A minibinder against a nuclear transport factor 2 family protein

A lone tyrosine sits among the small side chains, prolines and arginines of this site on a nuclear transport factor 2 family protein from Azospirillum. All structures and changes in binding described here come from computation, not experiment.

Target sequence: MWEQEQLALQCCERMSRRFYWLLDRHETDQILGMVHEACTWMRAGAPHTGHEAMRRIMDGRPRDVLGRHLVCNAVAGMTGPDEIEVTFDLLYQAAPKPAEPGGPALPQPARLLSGLDRYRREGGAWTLVFKEVPPLF

Starting binder, 84 residues: GILSDKELQELFSKFVKNKDPDGLIKIFNSLGISESNYSVVEEAFDDLEKDPKLDTIDVLSIVADKLAKIDPQAAVNFSMVFFP

This is the structural model for those sequences.
Amino acid sequence: MWEQEQLALQCCERMSRRFYWLLDRHETDQILGMVHEACTWMRAGAPHTGHEAMRRIMDGRPRDVLGRHLVCNAVAGMTGPDEIEVTFDLLYQAAPKPAEPGGPALPQPARLLSGLDRYRREGGAWTLVFKEVPPLF
Amino acid sequence: GILSDKELQELFSKFVKNKDPDGLIKIFNSLGISESNYSVVEEAFDDLEKDPKLDTIDVLSIVADKLAKIDPQAAVNFSMVFFP
């Protein structure tokens, strides 16, 4: 029982990190594979619900910008028998994509955001059901 | 500024509703892209996102692509605000 809960916490924490690793690589289909079909992504106080809405957000990202999201200080906790919340800090830094790999680029100062992911267990699988990542400042 | 915060919000909303990315680029180029300028238009962006009939993300994606071709640093600033 305790060991199963610790494994679930670690799994959801890893899923929150994997989301951004995939997002930076434009792997939208793989992201949606861990996202519940009724998931809500809160952006600027507005809900975007479902795979189609989330795909539009993710696929709308510009391809001529090179960026990395660093998930930091992630803490997972049980908020119910089939519910886990992961809170984390998110650093996002980006620069214009250089003409050559490793070429010069001038990055902007990183943005610091404060994230909350909620996971729900259904049929033995944990899937993302809610995401909100507002700027910290 | 030349324009008040309210005037900027109204122009931003107008160009999103009209699907006019060139108008949006003029706003961002004339003001420079900074955190304070984004804060002014974020309130308008929040209101637009509440309207399910508007394709706000699609218009902003077009703006980002156009900015990347003419002012790559402005495109980065834009993407960090609207596509973090």

Initially, the binder's fourth helix lies along target Arg56, Ile57, Gly60 and Pro62. Its fifth helix covers target Tyr92, Ala94, Pro96 and Gln108, and its tail hydrogen-bonds to target Arg61. Each step swaps binder residues in the current lead, the best design so far, and only swaps that bring a predicted gain are carried forward.

Step 1. Pro84Val gives a predicted gain and enters the current lead. The terminal proline touches target Leu113 and makes a backbone hydrogen bond to Arg61. Valine gives up that bond but reaches both Leu113 and Tyr92, plausibly a better nonpolar fit. Binder Asp5 also gains a salt bridge to target Arg111 while the third helix leaves target Ala44, so the benefit may not be purely local.

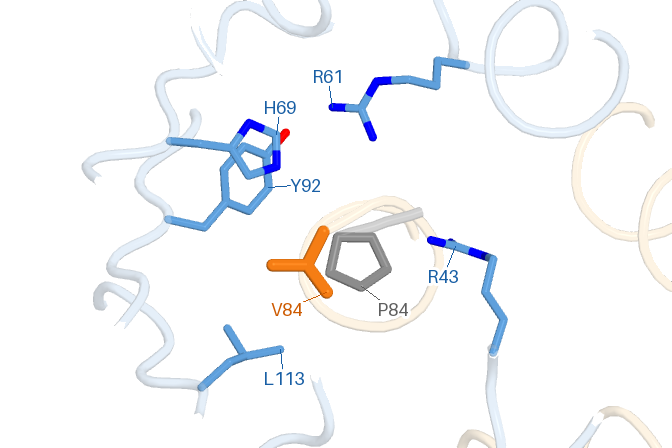
Pro84Val, with the old side chain gray, the new one orange, and target residues including Tyr92 and Leu113 blue. Dashes in these pictures mark polar contacts in a single prediction; the text follows the consensus of the predictions, so the two can differ.

Step 2. Asp58Gln+Phe83His is predicted to be severely damaging. In the current lead, Asp58 on the fourth helix pairs with target Arg56, and Phe83 in the tail rests against target Gly60, Arg61 and Pro62. The variant cannot be placed reliably on the target, leaving its contacts unknown, and either swap could be responsible.

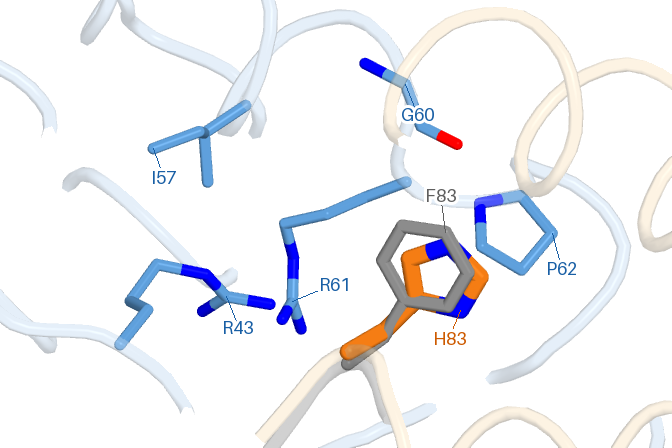
Phe83His beside target Gly60, Arg61 and Pro62.

Step 3. Ser4Gly leaves predicted binding about the same and is not kept. This loop serine only grazes target Phe137, and glycine makes no lasting contact, so there appears to be little to lose.

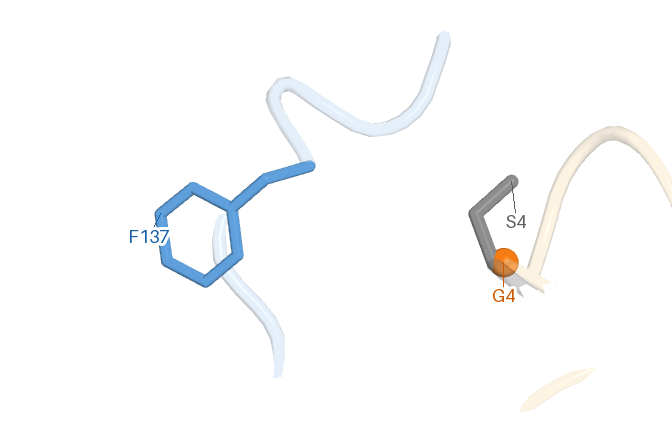
Ser4Gly with target Phe137.

Step 4. With Asp5Asn, the design is predicted to bind worse. On the first helix, asparagine still touches target Arg111 and Pro135, but its neutral amide cannot form the salt bridge to the arginine. Since the side chains are similar in size, charge is the likely explanation.

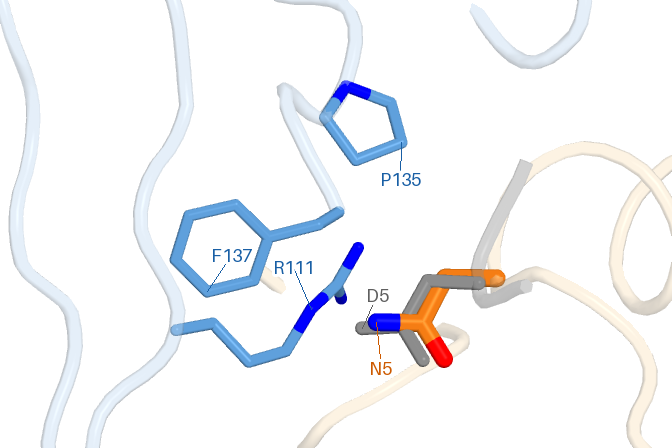
Asp5Asn near target Arg111, Pro135 and Phe137.

Step 5. Gln9Phe+Phe83Asp brings a large predicted loss. On the first helix, Phe9 keeps glutamine's contact with target Ala44 but loses Pro135. Binder Asp83 forms a salt bridge to target Arg43 and abandons the Gly60 to Pro62 stretch, backbone hydrogen bond included. An ion pair may be a poor substitute for the ring's broad contact, although the effects of the swaps cannot be separated.

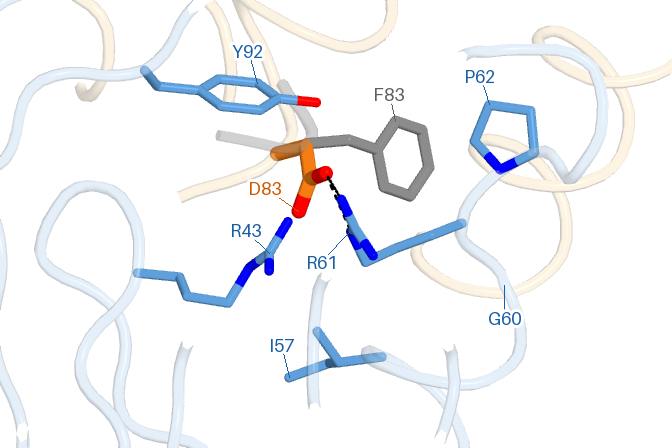
Phe83Asp with target Arg43, Gly60, Arg61 and Pro62.

Step 6. Ile57Val+Asn77Lys is predicted to be advantageous, and both swaps join the current lead. On the fourth helix, the smaller valine stays against target Ile57 and exchanges target His48 for Arg56. On the fifth, lysine lies against target Gln108 without asparagine's hydrogen bond, while binder Gln73 gains hydrogen bonds to that glutamine and to the backbone of target Leu106. Neither swap can be credited alone.

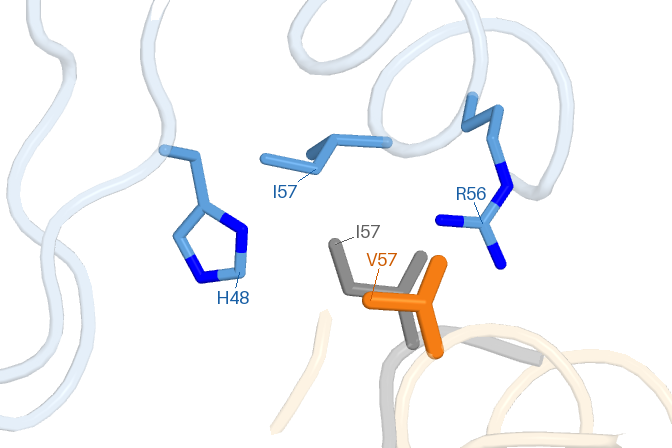
Ile57Val beside target His48, Arg56 and Ile57.

Step 7. Asp5Ala is predicted to bind far worse. Alanine loses both the salt bridge to target Arg111 and the contacts with Arg111 and Pro135 that asparagine preserves, which may explain the heavier penalty. Binder Glu42 pairs with the arginine instead, apparently without making up the difference.

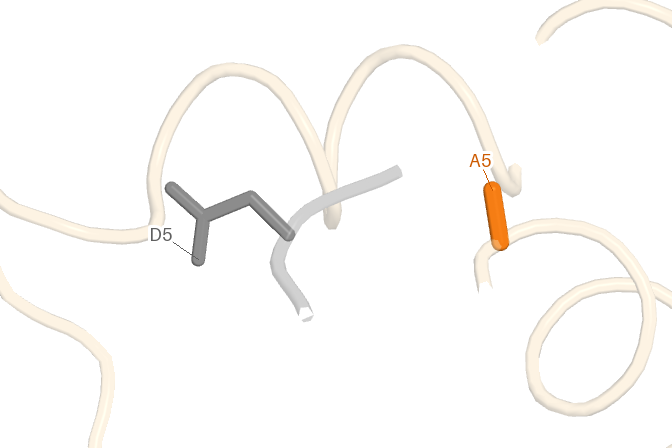
Asp5Ala, with the old binder superimposed on the new pose.

Step 8. For Val81Ile, the predicted loss is large. Either side chain at this fifth-helix position only brushes target Arg111, so local contacts do not explain the result. Elsewhere, binder Asp58 loses its salt bridge to target Arg56, suggesting a wider shift in the fit.

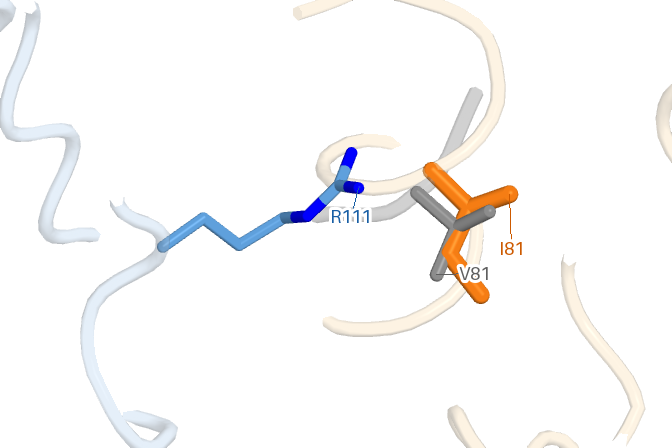
Val81Ile with target Arg111.

Step 9. Val57Asp is predicted to be damaging. Aspartate hydrogen-bonds to target His48 but gives up valine's contacts with target Arg56 and Ile57. Despite the arginine's charge, this spot seems to suit a nonpolar side chain better than a carboxylate, which is costly to strip of water.

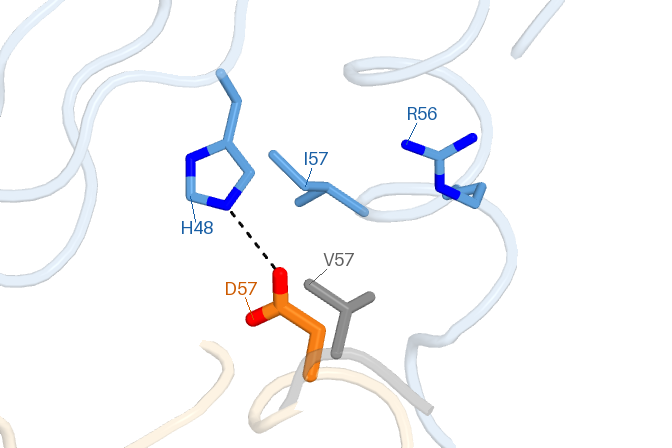
Val57Asp near target His48, Arg56 and Ile57.

Step 10. Asp58His+Val84Asn produces a steep predicted loss. Histidine drops the salt bridge to target Arg56 and finds no stable partner. At the terminus, the polar asparagine retains target Tyr92 but loses Leu113, along with the backbone hydrogen bond that valine by now makes to target Arg43. Binder Asp5 also leaves target Arg111, and any of these changes could contribute.

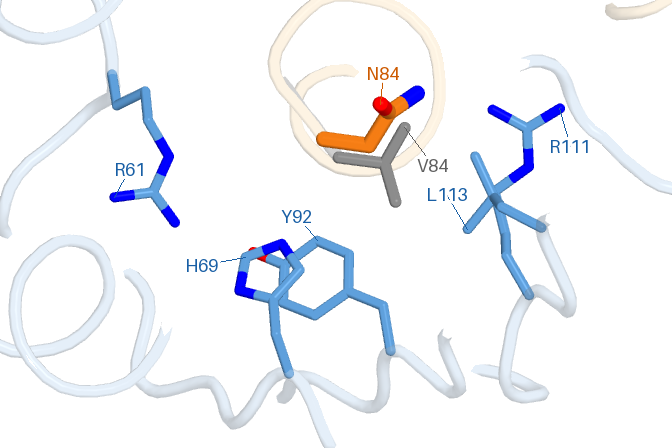
Val84Asn with target Tyr92, Arg111 and Leu113.

Step 11. Val81Ile+Phe83Tyr is predicted to be tolerated, with no clear change, and the current lead stands. Binder Ile81 again only skims target Arg111. Tyrosine keeps phenylalanine's contacts from target Gly60 to Pro62 and adds a hydrogen bond to the Gly60 backbone. Set beside step 8, it appears to offset the isoleucine's cost, but its effect alone is untested.

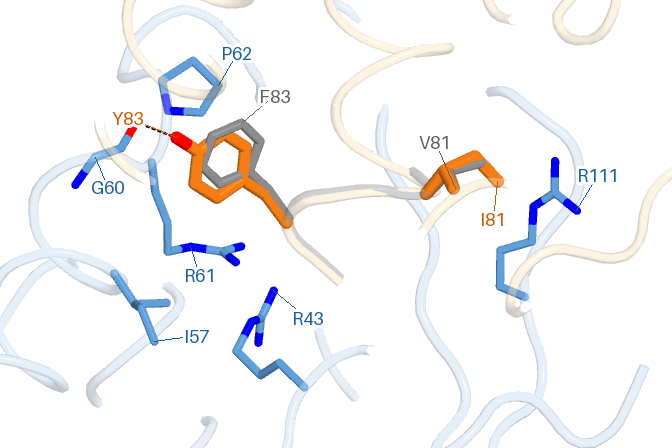
Val81Ile+Phe83Tyr with target Gly60, Arg61, Pro62 and Arg111.

Step 12. The Gln73Val+Phe83Gln variant is predicted to bind worse. On the fifth helix, valine still touches target Leu106 but loses Pro96 and the hydrogen bonds to Leu106 and Gln108. Binder Gln83 hydrogen-bonds to target Gly60 and Arg61 without reproducing the ring's close fit. Lost polar bonds at one position or lost aromatic surface at the other could account for the result.

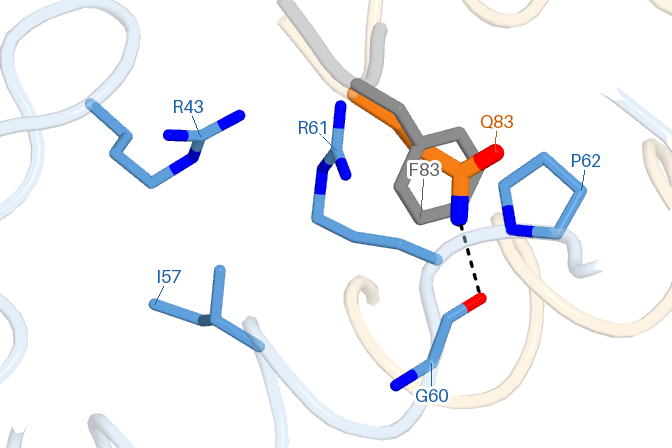
Phe83Gln beside target Gly60, Arg61 and Pro62.

Step 13. Glu10Gln is predicted to be neutral and is set aside. Both residues make only glancing contact from the first helix to target Ala44, so this charge, unlike that of binder Asp5, seems dispensable.

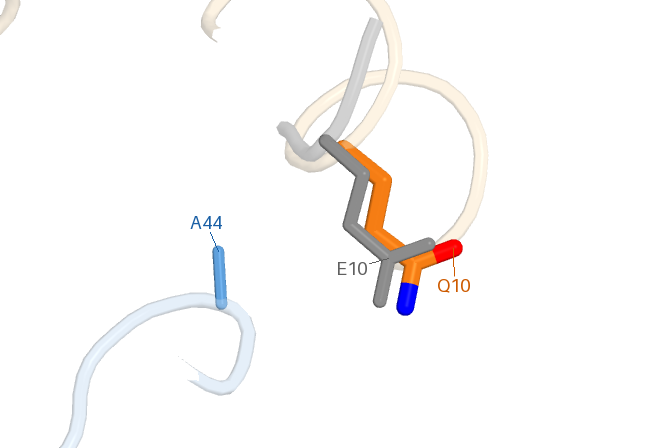
Glu10Gln with target Ala44.

Step 14. Asp65Pro is predicted to be highly damaging. Direct contact is marginal, with target Pro62 before and Asp64 after. Proline lacks the amide hydrogen needed for helical bonding and may distort the binder's fourth helix. The distant binder Asp5 loses target Arg111 and Pro135, consistent with a broader disturbance.

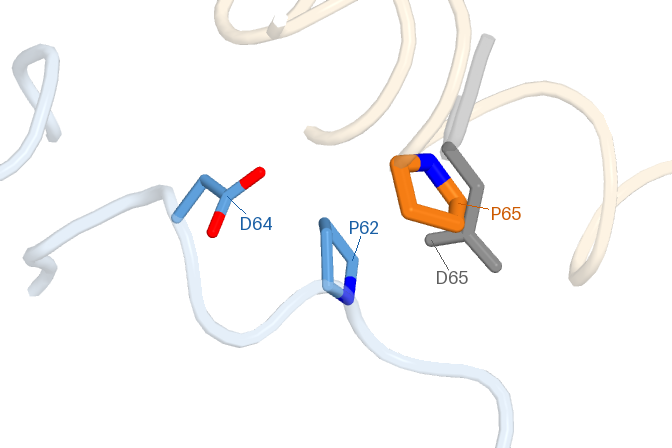
Asp65Pro near target Pro62 and Asp64.

Step 15. With Gln9Tyr, the design is predicted to bind better and becomes the current lead. Glutamine here touches only target Ala44, whereas tyrosine spans Ala44 and Ala46, and binder Lys6 settles against target Ala44 and Gly45. These small residues probably leave an open surface on which a flat ring can rest.

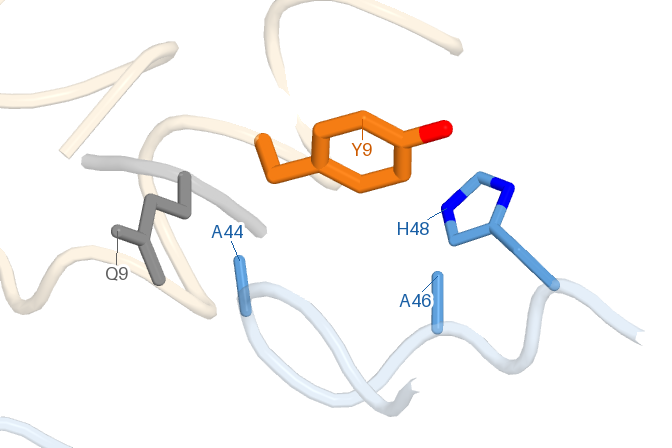
Gln9Tyr beside target Ala44, Ala46 and His48.

Step 16. Met80Asp incurs a large predicted loss. Methionine on the fifth helix nestles among target Tyr92, Gln108, Ala110 and Arg111, with a backbone hydrogen bond to the arginine. No dependable arrangement emerges for the variant. A short, charged side chain presumably cannot replace a long, nonpolar one here, even beside a positive charge.

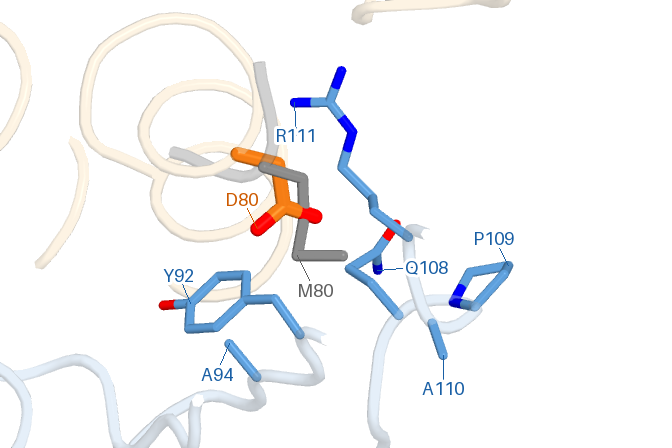
Met80Asp with target Tyr92, Gln108, Ala110 and Arg111.

The best design is that of step 15, which carries Gln9Tyr+Ile57Val+Asn77Lys+Pro84Val. It is predicted to bind far better than the start, and its interface is modelled with confidence.

Final sequence: GILSDKELYELFSKFVKNKDPDGLIKIFNSLGISESNYSVVEEAFDDLEKDPKLDTVDVLSIVADKLAKIDPQAAVKFSMVFFV

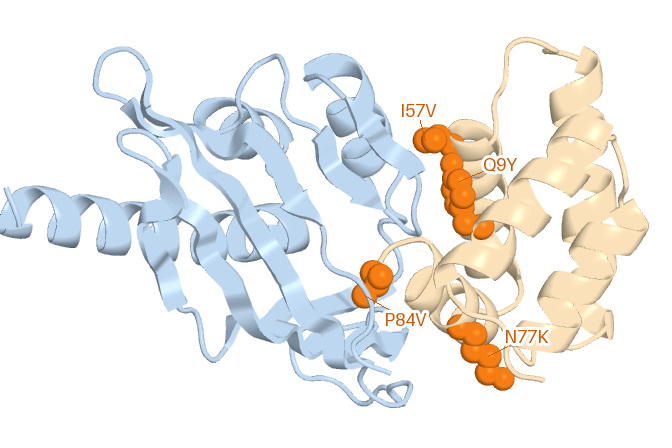
The final complex, with the target pale blue, the binder pale orange, and side chains that differ from the start as orange spheres.

The predictions favor nonpolar side chains around target Tyr92, supplied by methionine at binder position 80 and valine at 84. They also favor tyrosine at 9, over target Ala44 and Ala46, and a compact nonpolar residue at 57. Phenylalanine or tyrosine at 83 appears to suit target Gly60 to Pro62, though that evidence comes entirely from paired swaps.

Among polar contacts, the best supported is an aspartate at binder position 5 facing target Arg111. Binder Asp58 against target Arg56, and binder Gln73 against target Leu106 and Gln108, also look worth preserving, although neither is tested alone. The peripheral binder positions 4 and 10 tolerate the swaps tried. The predictions disfavor removing the charge at 5, placing aspartate in the nonpolar contacts at 57 or 80, introducing isoleucine at 81 on its own, and putting proline into the helix at 65.